Substitutions in a minibinder against a DUF3168 domain-containing protein

The target was a DUF3168 domain-containing protein from Eubacteriales.

Target sequence: MTLKDIKQAVNLTLKESYPGTKIYGPDTIEGYTRPSFFVYVTQTFSERTKNAVHKNVEIEIDLIQKRSDELAAMEFFEKMEFVFGYKLEVGSRKLNTDNINCMFEGENNNIPVVTFEVEFWDEVKKEDNSEIMKNMEMRQEVGN

Starting minibinder sequence: SMYLKRKEVQRLAKKYVFKYLNNRSVPLEEIIEMAKDVVREKFGNSPDFLKMVGDLTRENLKKELAKQ

Structure prediction before any mutation:
């Protein structure tokens, strides 16, 4: 299970809840539409043992509103707790979500932000040596 | 937007903290210089963003070590 798989699952769930709202990633710092989401996915823990890889991944969803709208932000928080507060479906797997948090960010403390985490174990595959060489390239994470 | 630029700097600082924690054979200062190199590529030689990514990386490391 990759960060790309998790990001695609989050994007799918967002699209189901907000089917007209564009979703961007970290490569977009201008030229985005409003309203929109920005989705950030960060691996916060990875431990490889003999037979398994144990990972924790943090997801952040920022709502960029057309204009500041506190009631719409509260509705967004409530929806996010409903759709992400229990499990995240990633392909055939259902991952428990944890530590869902809804807050405001930005200079004026008015940008709605939701964060949560997923924790999972994968089997160690014997020929996954290319992952080690790729981990030094943040280009792979940004392009995702 | 300045918010999105700062968010990207924050994301880089977080990424590089966990890169360090997952492989401590590389010194922290080398990890921070890698993060600064990315800042230079994306935002130019901005003193504010270069300082920010370094400071945030150290702050995030302190927070993560306190959890252990």
């Amino acid at each position: 299970m990759t960060l790309k798989d998790i990001k695609q699952a989050v994007n799918l769930t967002l699209k189901e809840s907000y089917p007209g709202t564009k979703i961007y990633g970290p490569d977009t710092i201008e030229g985005y539409t409003r309203p929109s989401f920005f989705v950030y996915v960060t691996q916060t823990f990875s431990e490889r043992t003999k037979n398994a890889v144990h990972k924790n991944v943090e997801i952040e969803i920022d709502l960029i509103q057309k204009r500041s709208d506190e009631l719409a932000a509260m509705e967004f928080f409530e929806k996010m707790e409903f759709v992400f507060g229990y499990k995240l479906e990633v392909g055939s797997r259902k991952l428990n979500t944890d530590n869902i948090n809804c807050m405001f960010e930005g200079e004026n403390n008015n940008i709605p932000v939701v964060t949560f985490e997923v924790e999972f174990w994968d089997e160690v595959k014997k020929e996954d040596n290319s992952e080690i060489m790729k981990n030094m390239e943040m280009r792979q994470e940004v392009g995702n | 937007s300045m918010y999105l630029k700062r968010k990207e700097v924050q994301r880089l600082a977080k990424k590089y903290v966990f890169k360090y924690l997952n492989n401590r054979s590389v010194p922290l200062e080398e990890i921070i210089e890698m993060a600064k190199d990315v800042v230079r590529e994306k935002f130019g030689n901005s003193p504010d963003f270069l300082k920010m990514v370094g400071d945030l990386t150290r702050e995030n490391l302190k927070k993560e070590l306190a959890k252990q």

All structures and outcomes here were computed, not measured, with each effect judged by comparing predicted interfaces.

The first candidate had glutamine in place of Asn22, in the binder's first helix, where asparagine only grazed the target's Gln43, Phe45 and Ser46. It performed on a par with the starting design in silico, so the start remained the reference, the best design so far and the basis for the next candidate. Gln22 brushed the target's Gln43 and Ser46 just as lightly. Lengthening an amide side chain at the fringe of the interface probably changed little.

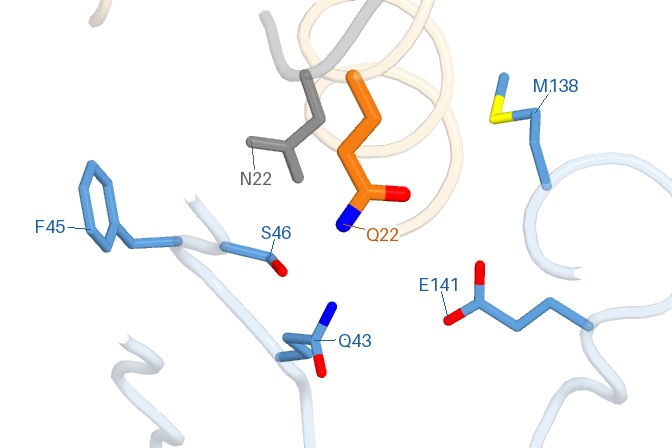
Glutamine in place of binder Asn22, with the old side chain in gray, the new one in orange, and target residues including Gln43, Phe45 and Ser46 in blue. These views use one predicted model apiece and draw its polar contacts as dashes; the discussion ignores those that don't recur across predictions.

In the binder's second helix, leucine was tried in place of Phe43, whose ring rested against Ile29 in a target loop. This candidate outperformed the reference in silico, and Leu43 was carried forward. Leucine lay against the same isoleucine, so the contacts alone did not explain the gain. A smaller, branched hydrophobic side chain may have fitted more easily beside the loop.

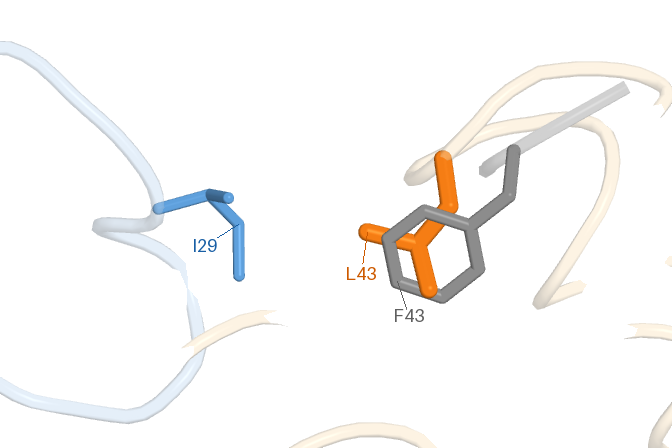
Leucine in place of binder Phe43, beside target Ile29.

Another substitution in the second helix put leucine in place of Val39, which had no consistent contact with the target. The result was level with the reference in silico, and valine stayed. Leu39 did not engage the target either, which probably explains why a somewhat larger aliphatic group made no clear difference.

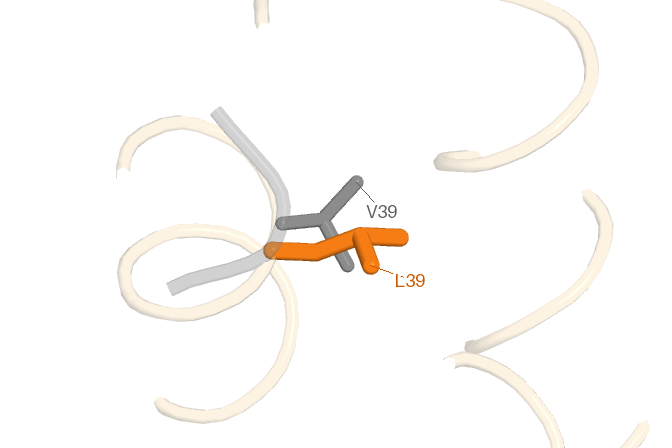
Leucine in place of binder Val39, with no target residue near enough to be shown.

One candidate combined phenylalanine in place of Tyr3 with leucine in place of Phe18, both in the first helix. Tyr3 had formed a hydrogen bond to the target's Asp62 while sitting against its Ile64, Glu105, Gly106 and Ile111, and Phe18 had leaned on the target's Thr44. The pair underperformed the reference in silico by a wide margin and was dropped. The binder could no longer be placed on the target with confidence. Phenylalanine lacks the hydroxyl needed for the bond to Asp62, and leucine offers less surface than an aromatic ring, but this candidate could not separate the two effects.

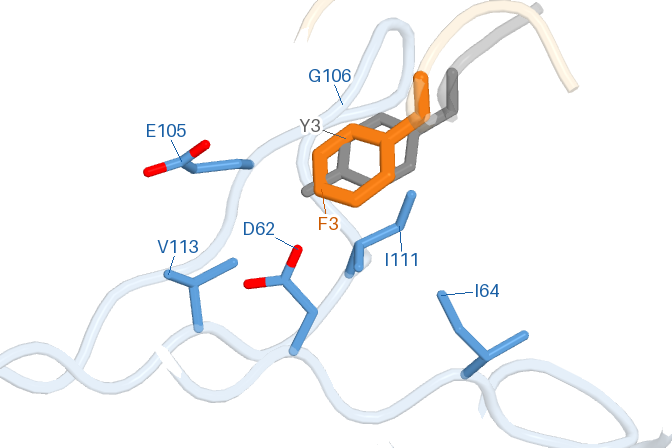
Phenylalanine in place of binder Tyr3, among target Asp62, Ile64, Glu105, Gly106, Ile111 and Val113.

Serine in place of Tyr3 was then tested alone, changing the residue that bonded to the target's Asp62 and nestled against its Ile64 and Ile111. In silico, this candidate greatly underperformed the reference, and tyrosine was retained. No reliable binding mode emerged. Serine has a hydroxyl too, but it is probably too short to reach the aspartate from the same backbone position, and it has no ring to cover the isoleucines.

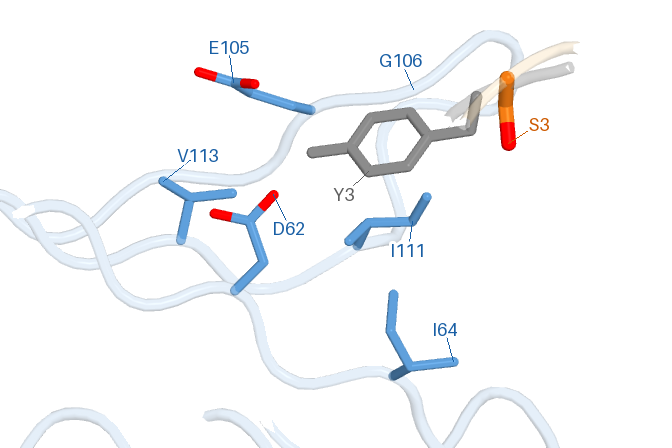
Serine in place of binder Tyr3, overlaid on the reference pose near target Asp62, Ile64, Glu105 and Ile111.

Glutamine in place of Phe18 exchanged the binder ring that lay on Thr44, in a target strand, for a polar side chain. The candidate underperformed in silico and was set aside. Gln18 still touched Thr44 and added a hydrogen bond to its backbone, but the binder shifted on the target. The new bond apparently did not make up for the lost ring, perhaps because polar groups must give up bonds to water in order to pair with each other.

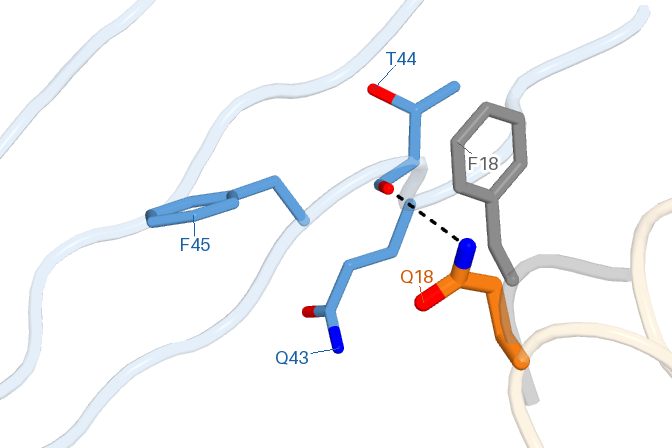
Glutamine in place of binder Phe18, next to target Gln43, Thr44 and Phe45.

At the same contact with the target's Thr44, the next candidate carried tyrosine in place of Phe18. It roughly matched the reference in silico, so phenylalanine was kept. Tyr18 rested on Thr44 as the old residue had. Together with the glutamine result, this suggested that the ring was the useful feature and that an added hydroxyl was merely tolerated.

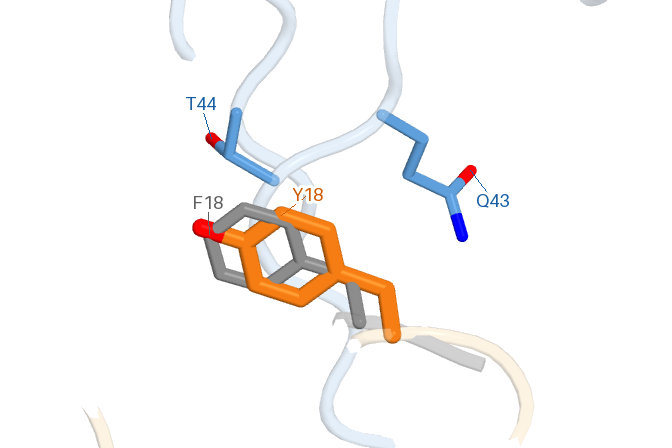
Tyrosine in place of binder Phe18, next to target Gln43 and Thr44.

Arginine in place of Lys7, in the first helix, was paired with phenylalanine in place of Leu43. Lys7 had lain along the target's Tyr40 and Glu60 and formed salt bridges with its Glu60, Asp62 and Glu105, while Leu43 had touched the target's Ile29. Together the substitutions underperformed the reference in silico, and neither was adopted. The modelled complex was too uncertain to assign new contacts. Arginine keeps the positive charge, though its broad guanidinium group might fit the acidic cluster differently. However, restoring Phe43 undid an earlier gain, so the loss could not be pinned on arginine.

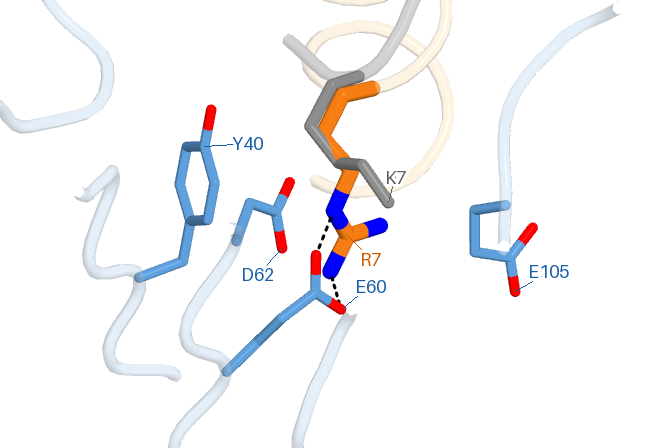
Arginine in place of binder Lys7, with target Tyr40, Glu60, Asp62 and Glu105.

Next came tyrosine in place of Lys42, a second-helix residue that formed a salt bridge with Asp27 in a target loop. This candidate heavily underperformed the reference in silico, and lysine stayed. The prediction gave no dependable position for the binder. A neutral ring cannot supply the charge that paired with the aspartate, and its bulk may also have been hard to accommodate against the loop.

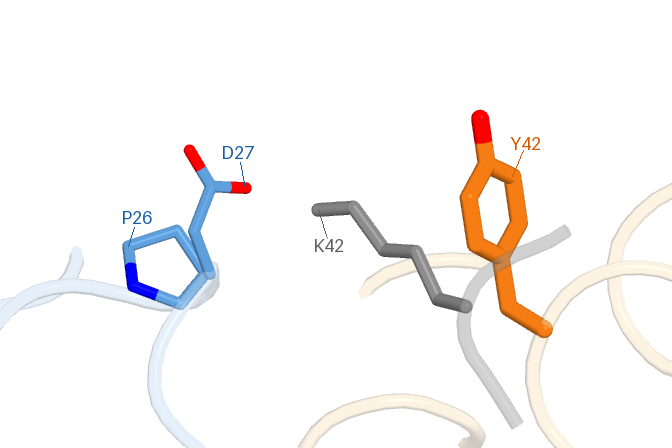
Tyrosine in place of binder Lys42, near target Pro26 and Asp27.

Back in the first helix, tyrosine went in place of Leu4, which sat in a hydrophobic patch made by the target's Ile29, Tyr32 and Phe38. The candidate underperformed in silico by a large margin and was not kept. With the binder's placement uncertain, the contacts of Tyr4 could not be read. The patch plausibly had room for a compact aliphatic group but not for a longer, rigid ring with a polar tip.

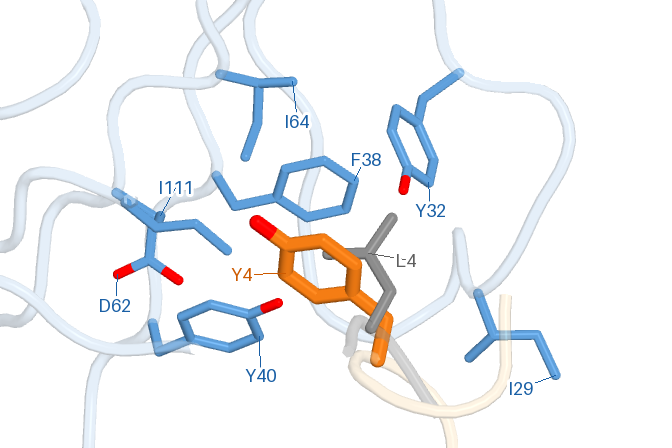
Tyrosine in place of binder Leu4, with surrounding target residues including Ile29, Tyr32, Phe38 and Tyr40.

Tyrosine in place of Leu4 was also combined with asparagine in place of Lys7. In the reference, these binder positions met the hydrophobic patch around the target's Phe38 and the acidic cluster around its Asp62, respectively. The combination greatly underperformed in silico, leaving the reference unchanged. Again there was no trustworthy model of the complex. Tyr4 had already caused a large loss alone, so this result said little about asparagine.

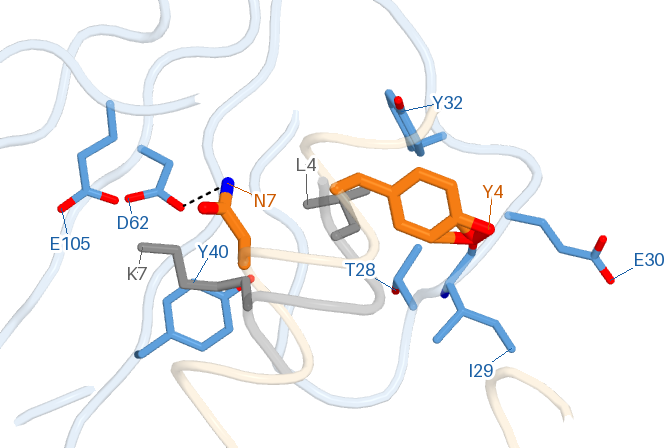
Tyrosine in place of binder Leu4 and asparagine in place of binder Lys7, with target residues including Ile29, Tyr32, Tyr40, Asp62 and Glu105.

Lysine in place of Leu43 changed the second-helix side chain that touched the target's Ile29. In silico it underperformed the reference severely, and leucine was retained. No well-defined bound arrangement was predicted. A charged amine is costly to bury against a nonpolar side chain, which may be why both leucine and phenylalanine served better here.

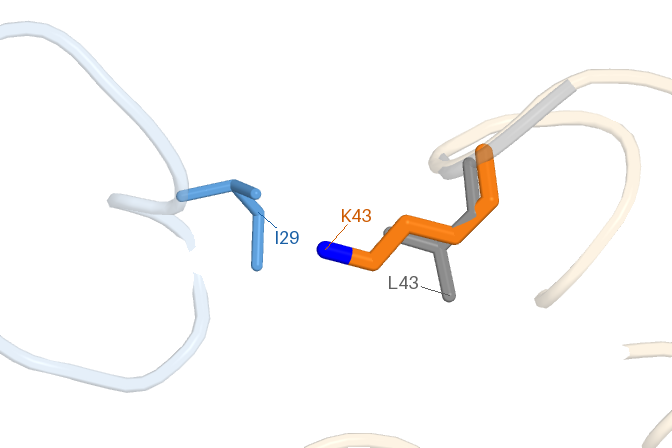
Lysine in place of binder Leu43, overlaid on the reference pose beside target Ile29.

The following candidate had tyrosine in place of Arg11, a first-helix residue that lay against the target's Pro26 and Tyr40. It outperformed the reference in silico by a wide margin and became the new reference. Tyr11 kept the same partners. Elsewhere, the binder's Tyr3 now pressed against the target's Asp62 and the binder's Glu8 met the target's Pro26, while the binder's Ser1 lost a backbone hydrogen bond to the target's Glu30. Proline and tyrosine both offer ring surfaces that suit an aromatic neighbor, and arginine had formed no salt bridge here. Tyrosine therefore probably covered this surface better, without bringing an unpaired charge into it.

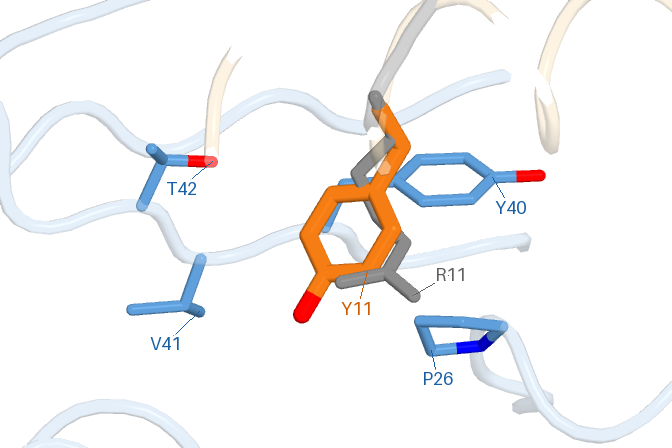
Tyrosine in place of binder Arg11, with target Pro26, Tyr40, Val41 and Thr42.

Isoleucine in place of Lys15 was then tried together with glutamine in place of Asn22. Both first-helix residues had made only glancing contact, Lys15 with the target's Thr42 and Asn144, and Asn22 with its Ser46. The pair outperformed the reference in silico, and both substitutions were carried forward. The new side chains stayed peripheral, with Ile15 skimming Thr42 and Gln22 skimming Ser46. Farther away, the binder's Ser1 gained a backbone-to-backbone hydrogen bond with the target's Ile29, and its Leu4 and Tyr11 gained contacts with the target's Ile29 and Thr42, respectively. The binder's Lys7 no longer lay against the target's Glu60 but kept the salt bridge. A subtle reseating of the helix may account for the gain. Gln22 had been neutral in the starting design, which hinted at a role for Ile15, but isoleucine was never tested alone.

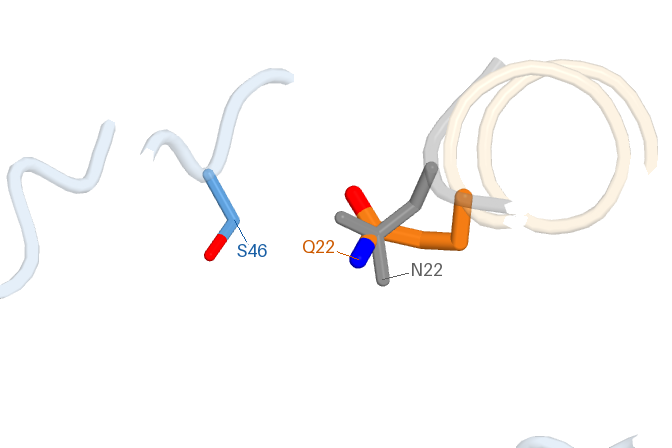
Glutamine in place of binder Asn22, near target Ser46.

Asparagine in place of Lys7 was examined as a single substitution. The binder's lysine had rested on the target's Tyr40 and paired with its Glu60, Asp62 and Glu105. This candidate fell far short, underperforming the reference in silico, and was discarded. Its position on the target could not be predicted with confidence. Asparagine is short and neutral, so it probably left the clustered carboxylates without a compensating charge.

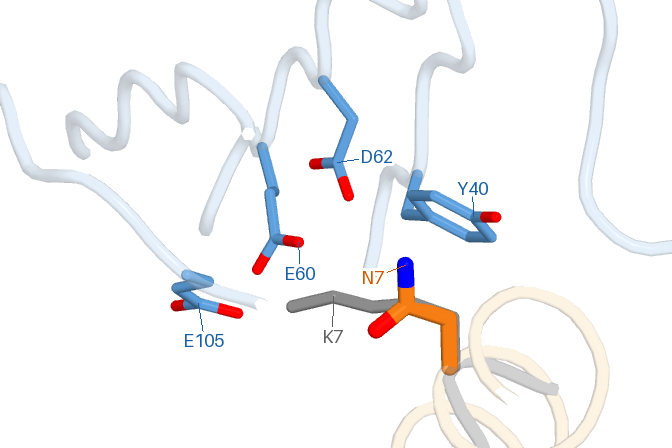
Asparagine in place of binder Lys7, overlaid on the reference pose with target Tyr40, Glu60, Asp62 and Glu105.

Leucine in place of Phe18 was also tested alone. In this reference, the binder's ring spread across the target strand at Gln43, Thr44, Phe45 and Ser46. The candidate underperformed in silico, so phenylalanine remained. Leu18 held on to Gln43 only, and the binder's Lys7 lost its salt bridge with the target's Asp62. Hydrophobic character alone was apparently not enough. With tyrosine tolerated and both glutamine and leucine worse, the strand seemed to favor a broad, flat ring.

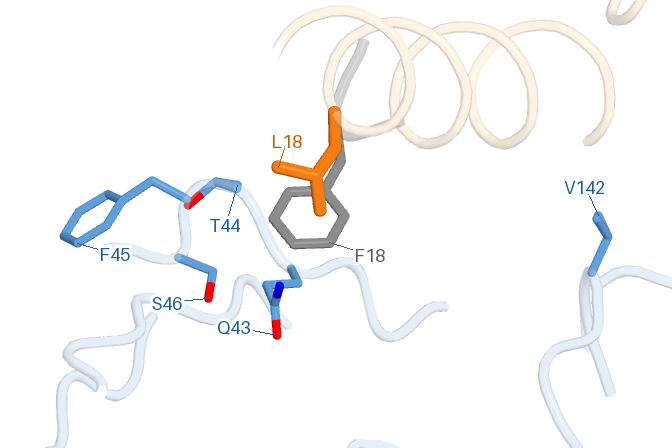
Leucine in place of binder Phe18, with target Gln43, Thr44, Phe45, Ser46 and Val142.

The best design overall had tyrosine in place of Arg11, isoleucine in place of Lys15, glutamine in place of Asn22 and leucine in place of Phe43. It far outperformed the starting design in silico, and its interface was predicted with confidence.

Final minibinder sequence: SMYLKRKEVQYLAKIYVFKYLQNRSVPLEEIIEMAKDVVREKLGNSPDFLKMVGDLTRENLKKELAKQ

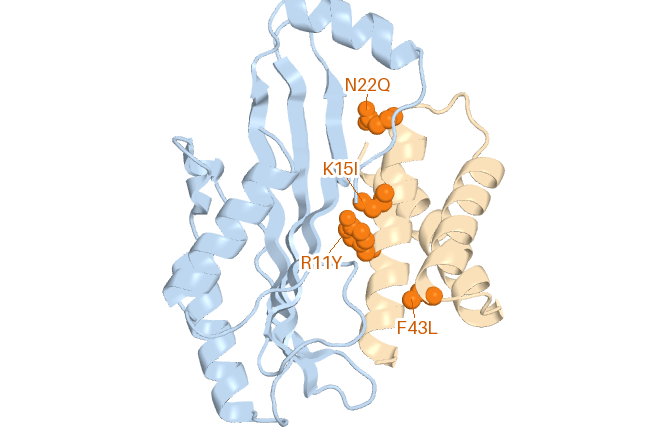
The whole final complex, with the target in pale blue, the binder in pale orange and the side chains that differ from the start as orange spheres.

Against this target, the predictions favored a binder whose first helix carried most of the interface. They favored tyrosine at position 3 to reach the target's Asp62 and cover its Ile64 and Ile111, a compact hydrophobic leucine at position 4 for the target's Ile29, Tyr32 and Phe38, and a positively charged lysine at position 7 for its Glu60, Asp62 and Glu105. Farther along, aromatic rings did best, with tyrosine at position 11 against the target's Pro26 and Tyr40, and phenylalanine or tyrosine at position 18 over its Thr44. Ile15 and Gln22 helped as a pair at the edge, and the binder's Lys14 formed a modelled salt bridge with the target's Glu58, though it was never varied. In the second helix, the predictions favored lysine at position 42, opposite the target's Asp27, and leucine at position 43, although that leucine was no longer among the main contacts in the final complex. The changes to avoid, by the same predictions, were a small side chain at position 3, a bulky polar ring at 4, a neutral replacement for the lysine at 7 or 42, a nonaromatic residue at 18, and a positive charge at 43.